Interviewer: The target is a Rieske [2Fe-2S] domain protein from Sphingobacterium.

Target sequence: MQWIEIPSQFLNKPEEIRLVKVPGLNFCLTKQDGAWVAFSEKCPHAGAPLSTGWCEEGRVICPYHRHAFSLKTGRGDPGQGNFVNLYPLKQDQGKWFVGIDKKWWQKLF

Starting minibinder: NPPILLSPRAVRAFMRAVRRFLREHPEYRRLARRVVDRFMESINSNPEYRRIVERANRARSLDEAEAIFLRALEEFVRRNQ

Computed backbone of the complex, before any changes:
């Protein structure tokens, strides 16, 4: 797993869903119940940018078709049959990092 | 071992270094995926390569970080023939 620093400008509006673009991963970032959470950029249903959605009751709501996903598990609501990825986060010396388990450098080949 | 932490600049520098490495060392083009995969595995398991990443993170420019990674890739393939 590789840890890439989240630029601090994306941490300054914790109530918003921010689209973070780092080399090797685009993802959504928001603060939920006192903890940062990182998840898929796009809704798995129709590809809507989840940064344009909102959070309710520990879930992110896609703006297109109201698909909802748990920010604790990534699973879609009952009947959806889908999920979003949750990316691990860690703090080190006041900086935040997102963990990337895939071989992000493979896009070079 | 503690986790390896990468700045966004270090990630960009690494990708540029790989492209430059393959341009300057065409004999590795067919093996490029394997070489880079093994290099990245060494960063996680070998203190020498961990220190290279730490130097790249502290680099003052993209060009400096790229040069650090390029030399590390060149040394890696030299040692692992």
């Amino acid at each position: 797993m590789q840890w890439i620093e989240i630029p601090s400008q994306f941490l300054n509006k914790p109530e918003e869903i921010r689209l973070v673009k780092v080399p090797g991963l685009n993802f959504c970032l928001t603060k939920q119940d006192g903890a940062w959470v990182a998840f898929s950029e796009k809704c798995p249903h129709a590809g809507a940018p989840l940064s344009t959605g909102w959070c309710e009751e520990g879930r992110v709501i896609c703006p297109y078709h109201r698909h909802a996903f748990s920010l604790k598990t990534g699973r879609g609501d009952p009947g959806q049959g889908n999920f979003v990825n949750l990316y691990p986060l860690k703090q080190d010396q006041g900086k935040w990092f997102v963990g990337i388990d895939k071989k992000w450098w493979q896009k070079l080949f | 071992n503690p986790p390896i932490l990468l700045s966004p600049r270090a990630v960009r520098a690494f990708m540029r270094a790989v492209r430059r490495f393959l341009r300057e060392h065409p004999e590795y083009r067919r093996l490029a995926r394997r070489v880079v995969d093994r290099f990245m595995e060494s960063i996680n398991s070998n203190p020498e390569y961990r220190r290279i990443v730490e130097r790249a993170n502290r680099a003052r420019s993209l060009d400096e970080a790229e040069a650090i990674f390029l030399r590390a890739l060149e040394e890696f393939v030299r040692r692992n023939q």

Designer: All structures and outcomes here are computed predictions, not measurements.

Interviewer: The binder's Ile4 only grazes the target's Trp3. Before I put I4Y on the order sheet, does it hurt binding?

Designer: Yes, predicted binding suffers, and the mutant has no reliable placement on the target. That faint contact explains little, though a bulky ring may disturb the binder's loop.

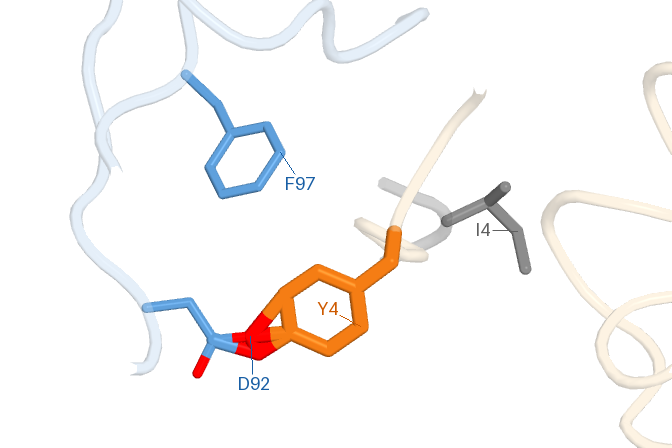
I4Y near target Asp92 and Phe97, with the old side chain gray, the new one orange and target residues blue. These views use one predicted model apiece and draw its polar contacts as dashes; some don't hold up in repeat predictions, and the text doesn't count them.

Interviewer: In the binder's first helix, Arg12 touches target Pro23, while Met15 lies against target Trp104, Lys107 and Leu108. Do R12I and M15E together leave the target bound more firmly?

Designer: No, less firmly, by prediction, and the binding arrangement becomes uncertain. Putting a charge among hydrophobic side chains is probably costly, but either mutation could be responsible.

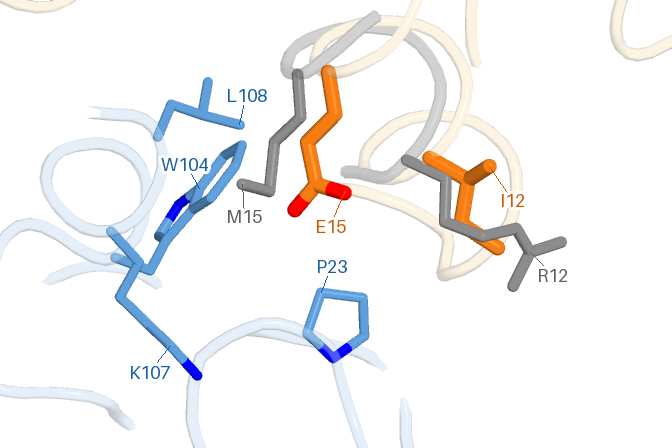
R12I and M15E with target Pro23, Trp104, Lys107 and Leu108.

Interviewer: Further along that helix, Val18 meets target Leu108 and Phe109. Rate V18Y for binding.

Designer: Harmful, most likely. No dependable complex is predicted, perhaps because tyrosine is too large for the space valine fills.

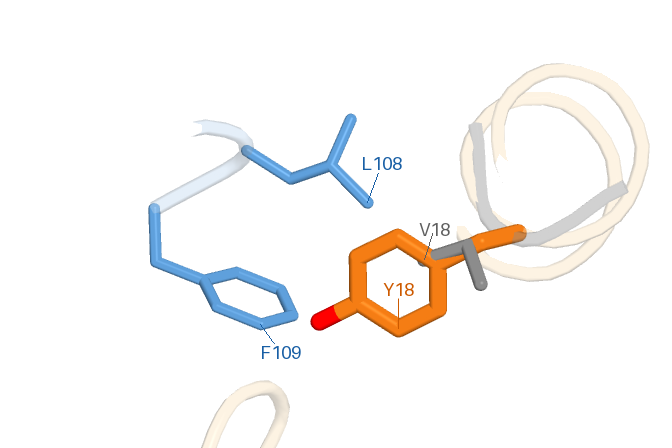
V18Y laid onto the earlier pose, beside target Leu108 and Phe109.

Interviewer: The binder's loop residue Leu5 nestles against target Trp3, Asp92 and Phe97. What happens to affinity with L5A?

Designer: Predicted affinity falls, and the binder's position becomes unclear. Alanine's methyl group probably cannot cover the aromatic rings as leucine does.

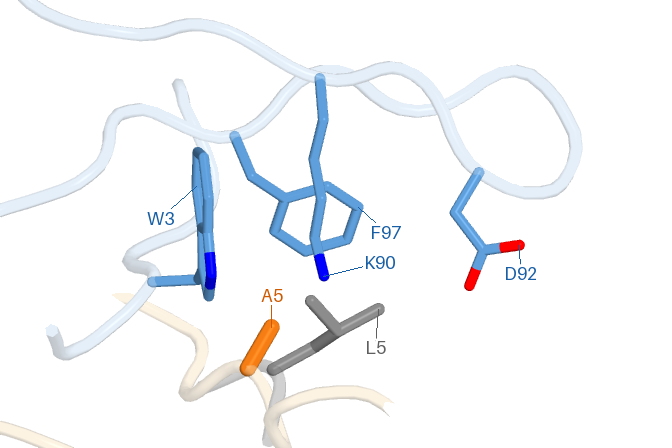
L5A with target Trp3, Lys90, Asp92 and Phe97.

Interviewer: Val11, in the binder's first helix, contacts target Ile4, Pro23 and Trp104. Would switching to the V11S mutant improve our hit?

Designer: No, a predicted setback, with no convincing fit. Serine is smaller and polar, which likely suits this greasy patch poorly.

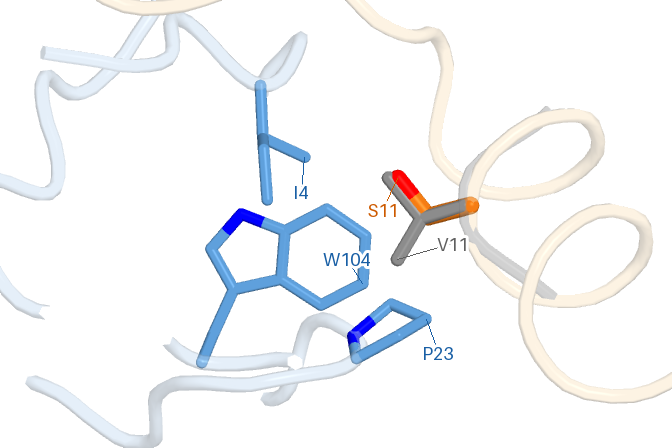
V11S laid onto the earlier pose, beside target Ile4, Pro23 and Trp104.

Interviewer: Asn57, in the binder's third helix, makes no lasting contact with the target. Before I order N57Q, does it hurt binding?

Designer: No, it is actually predicted to help, and this becomes the best design so far. Gln57 makes no lasting contact either, although binder Pro3 now touches target Trp3. Any effect is presumably indirect, and the contacts don't show how it arises.

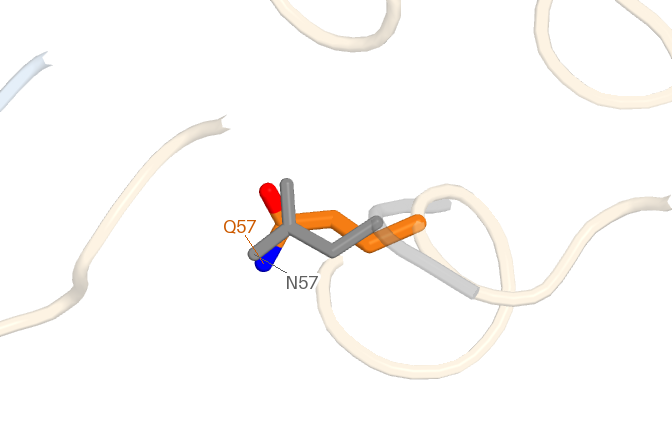
N57Q, with no target residue close enough to draw.

Interviewer: Back to binder Leu5, against target Trp3, Asp92 and Phe97. I'm curious whether L5S holds the target more firmly than the best design so far does.

Designer: No, far less firmly, according to the prediction, which cannot place the mutant reliably. A small hydroxyl side chain seems a poor substitute for leucine's hydrophobic bulk.

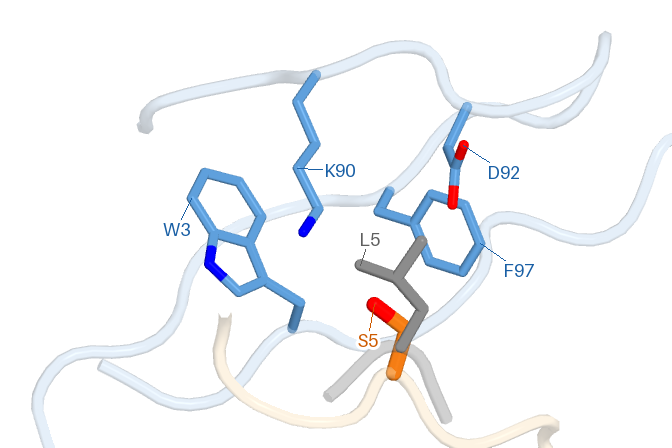
L5S with target Trp3, Lys90, Asp92 and Phe97.

Interviewer: Val36, in the binder's second helix, rests on target Trp105 and Phe109. How do you rate V36L?

Designer: Harmful to predicted binding, most likely. Leucine keeps both partners, but binder Val18 loses touch with target Phe109. The longer side chain may nudge that ring away.

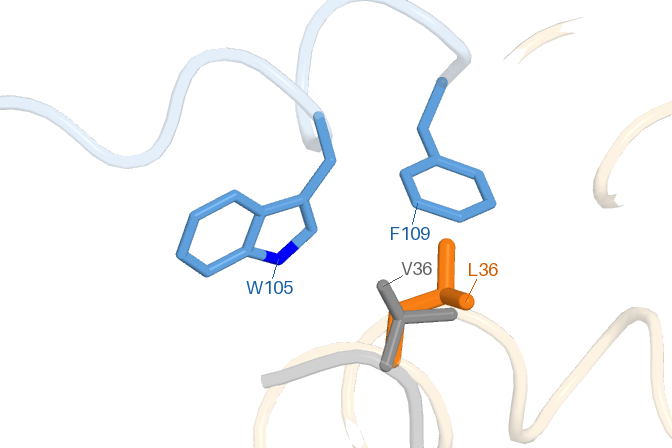
V36L with target Trp105 and Phe109.

Interviewer: What happens to affinity when L5V replaces the binder's leucine beside target Trp3, Asp92 and Phe97?

Designer: Computed affinity falls sharply, and no trustworthy arrangement emerges. Hydrophobicity alone appears insufficient: valine is shorter and branches closer to the backbone, so it probably lacks the reach.

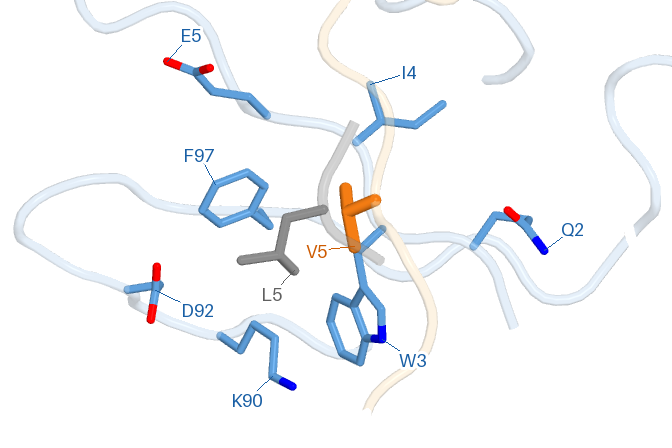
L5V laid onto the earlier pose, with target Gln2, Trp3, Ile4, Glu5, Lys90, Asp92 and Phe97.

Interviewer: Binder Met15 spans target Trp104, Lys107 and Leu108. Would swapping the best design so far for the M15A mutant improve our hit?

Designer: No, a large predicted setback, leaving the docking in doubt. This isolates position 15 and suggests that methionine's long, flexible side chain fills a space that alanine leaves empty.

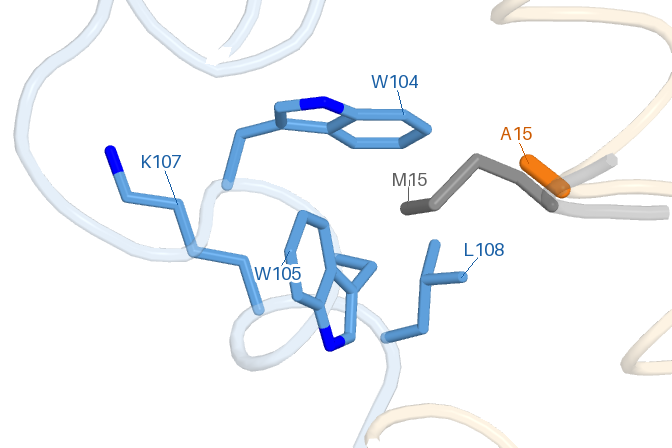
M15A with target Trp104, Trp105, Lys107 and Leu108.

Interviewer: Asp37, in the binder's second helix, sits against target Lys103 in a salt bridge and hydrogen-bonds to target Trp105. Before D37R goes on the order sheet, does it hurt?

Designer: Yes, modelled binding suffers, and the complex is poorly defined. Arginine would likely repel the lysine, and its side chain cannot accept a hydrogen bond from tryptophan.

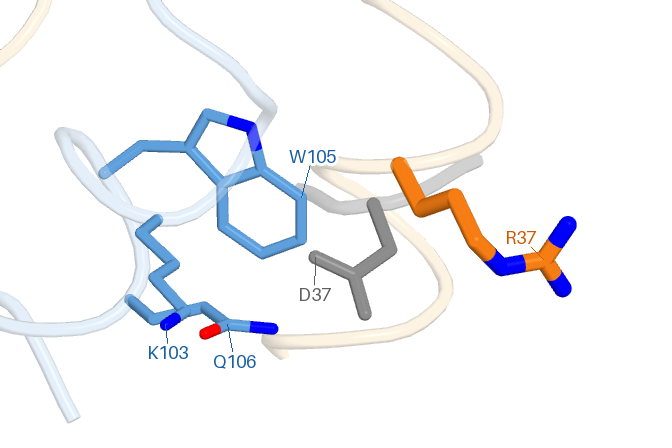
D37R with target Lys103, Trp105 and Gln106.

Interviewer: I'd appreciate your insight on L5D, where the binder's leucine meets target Trp3, Asp92 and Phe97. Is the target bound more firmly?

Designer: No, the expected hold is far weaker, with no credible placement. Aspartate probably sacrifices the packing against both rings while bringing a like charge near target Asp92.

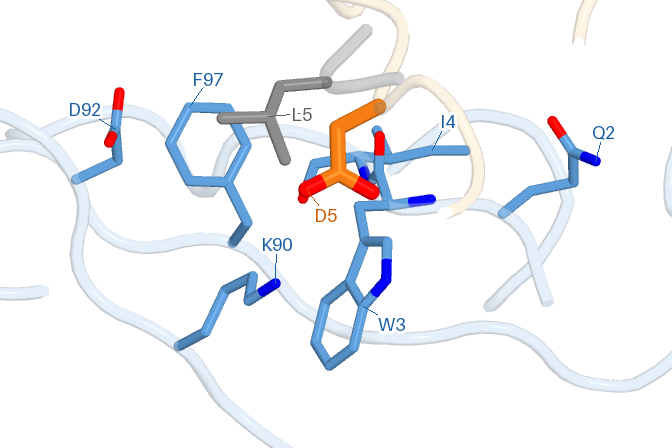
L5D laid onto the earlier pose, with target Gln2, Trp3, Ile4, Lys90, Asp92 and Phe97.

Interviewer: Next door in the binder's loop, Leu6 forms backbone-to-backbone hydrogen bonds with target Trp3 and Glu5. Rate L6R.

Designer: Very harmful, most likely, and the prediction finds no assured binding mode. Backbone bonds alone don't explain that, but they may hold the charged side chain against a nonpolar surface.

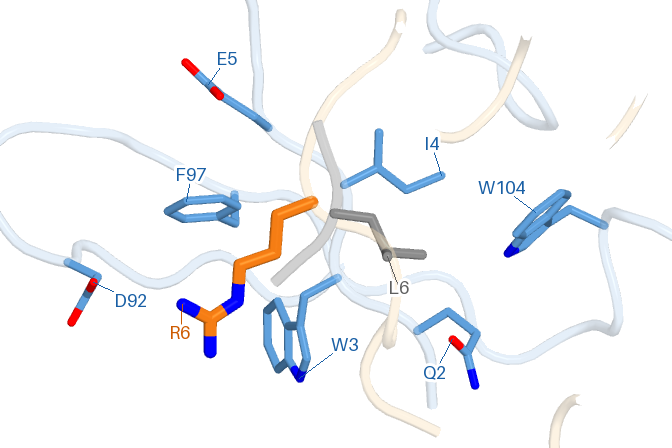
L6R laid onto the earlier pose, with target Gln2, Trp3, Ile4, Glu5, Asp92, Phe97 and Trp104.

Interviewer: Binder Ile4 brushes target Trp3, and binder Asp37 engages target Lys103 and Trp105. What happens to affinity with I4F plus D37E?

Designer: Predicted affinity drops steeply, and the new contacts can't be assigned with confidence. The ring may upset the loop, or glutamate's extra length may misplace the charge; the two effects aren't separable here.

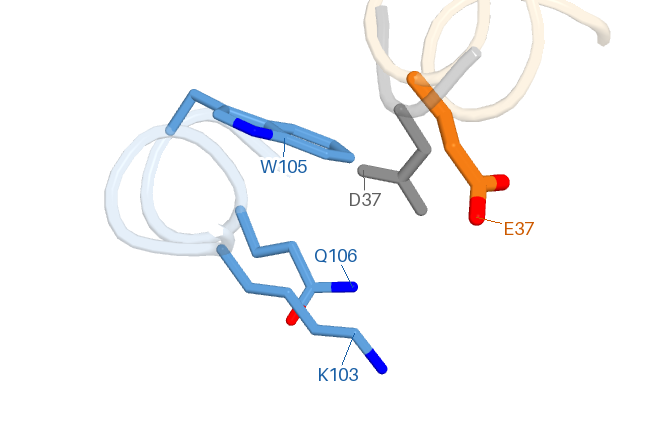
D37E with target Lys103, Trp105 and Gln106.

Interviewer: Binder Leu6 pairs with the backbone of target Trp3 and Glu5, and Pro8, in the binder's first helix, touches that same glutamate. Would L6W with P8A improve our hit?

Designer: Yes, a large predicted improvement, and both mutations join N57Q in the best design so far. Trp6 keeps the backbone bonds and adds packing against target Ile4 and Trp104. Ala8 still touches target Glu5 and now hydrogen-bonds to it through its own backbone. Binder Asp37 gains a hydrogen bond to target Gln106 but loses its packing against target Lys103.

The broad indole plausibly covers more hydrophobic surface, while alanine offers a backbone NH that proline lacks. Neither mutation can be credited alone.

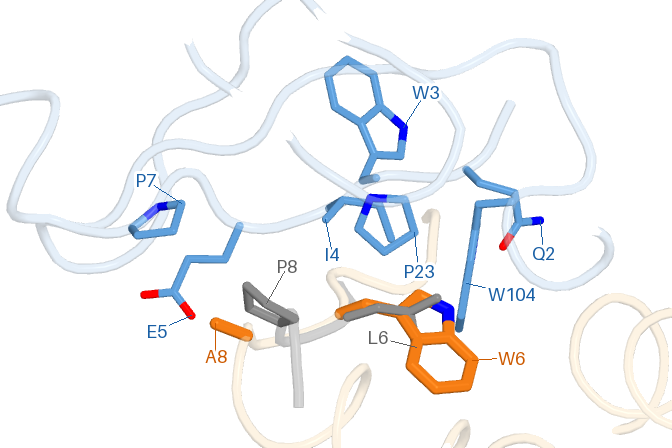
L6W and P8A with target Gln2, Trp3, Ile4, Glu5, Pro7, Pro23 and Trp104.

Interviewer: Ala32, in the binder's second helix, touches target Phe109. Before I order A32V, does it hurt binding?

Designer: No, it helps in the prediction, so it is carried forward. Val32 still meets target Phe109, which now also touches binder Leu22 and hydrogen-bonds through its backbone to binder Arg29. Binder Trp6 gains a hydrogen bond to target Gln2, while binder Asp37 loses its bond to target Gln106. A little extra bulk may seat the target's terminal phenylalanine more snugly between the helices.

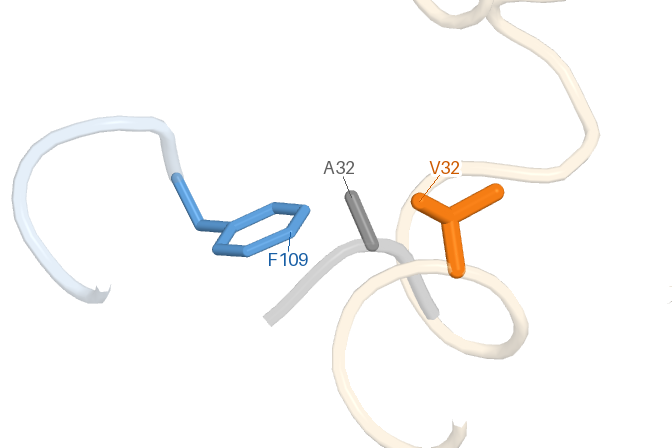
A32V with target Phe109.

Interviewer: Binder Ile4 still only skims target Trp3. Does I4V leave the target bound more firmly than the best design so far does?

Designer: No, about as firmly, by prediction, so isoleucine stays. Valine makes the same glancing contact. Both branch near the backbone, which may suit the loop's shape better than an aromatic ring.

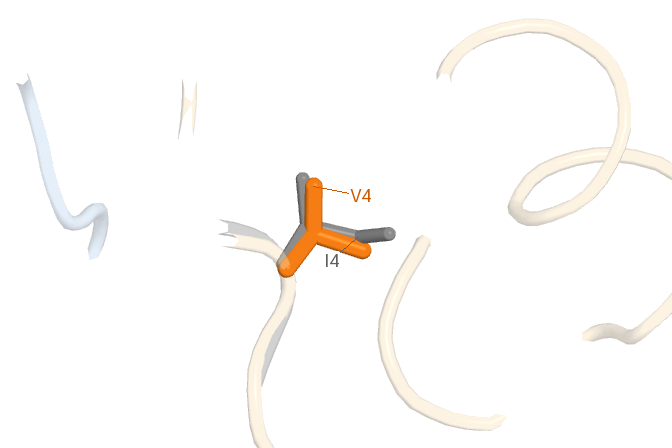
I4V, with no target residue close enough to draw.

Interviewer: Binder Met15 now lies against target Trp104 and Leu108. Rate M15Q.

Designer: Very harmful to expected binding. Gln15 keeps target Leu108 but loses Trp104. Binder Arg19 also lets go of target Leu108, and target Phe109 loses its contact with binder Leu22 and its hydrogen bond to binder Arg29. Glutamine is about as long as methionine, so its polar tip is the likely problem.

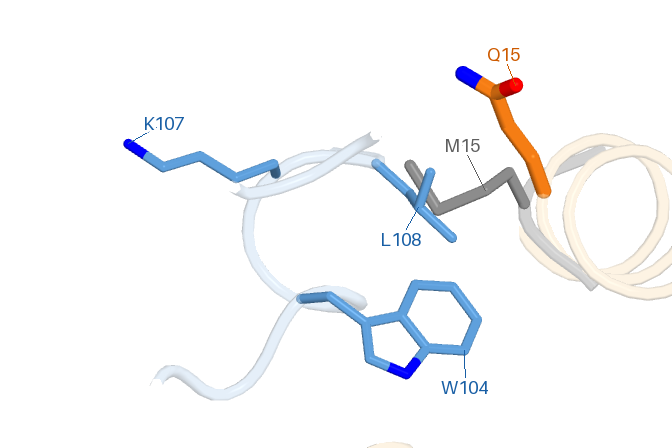
M15Q with target Trp104, Lys107 and Leu108.

Interviewer: Which design comes out best overall?

Designer: The one carrying L6W, P8A, A32V and N57Q. It is predicted to bind far better than the starting design, with a confidently modelled interface.

Final sequence: NPPILWSARAVRAFMRAVRRFLREHPEYRRLVRRVVDRFMESINSNPEYRRIVERAQRARSLDEAEAIFLRALEEFVRRNQ

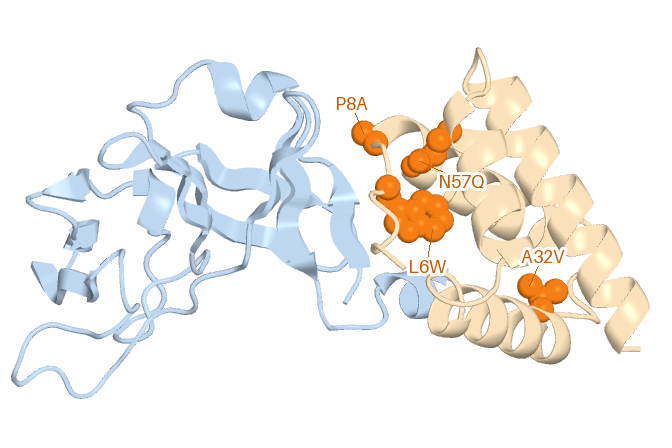
The whole final complex, with the target pale blue, the binder pale orange and side chains that differ from the start as orange spheres.

Interviewer: What does this target want from a binder?

Designer: The predictions favor a loop paired with the target's first strand, plus helices cupping its hydrophobic tail. In the binder's loop, they favor Leu5 against target Trp3 and Phe97, and Trp6 bonded to the strand's backbone and lying on target Ile4. That tryptophan comes together with binder Ala8, whose backbone bonds to target Glu5.

In the binder's helices, they favor closely fitted nonpolar side chains: Val11 and the long Met15 at target Trp104, Val18 at target Leu108, and Val32 and Val36 around target Phe109. Binder Phe14 and Met40 add packing, though neither is varied here. Acidic residues complete the interface, with binder Asp37 hydrogen-bonding to target Trp105 and binder Glu41 now forming the salt bridge with target Lys103.

They disfavor shorter or polar replacements at binder positions 5, 11 and 15, arginine at 6 or 37, an aromatic ring at 4, and extra bulk at 18 or 36.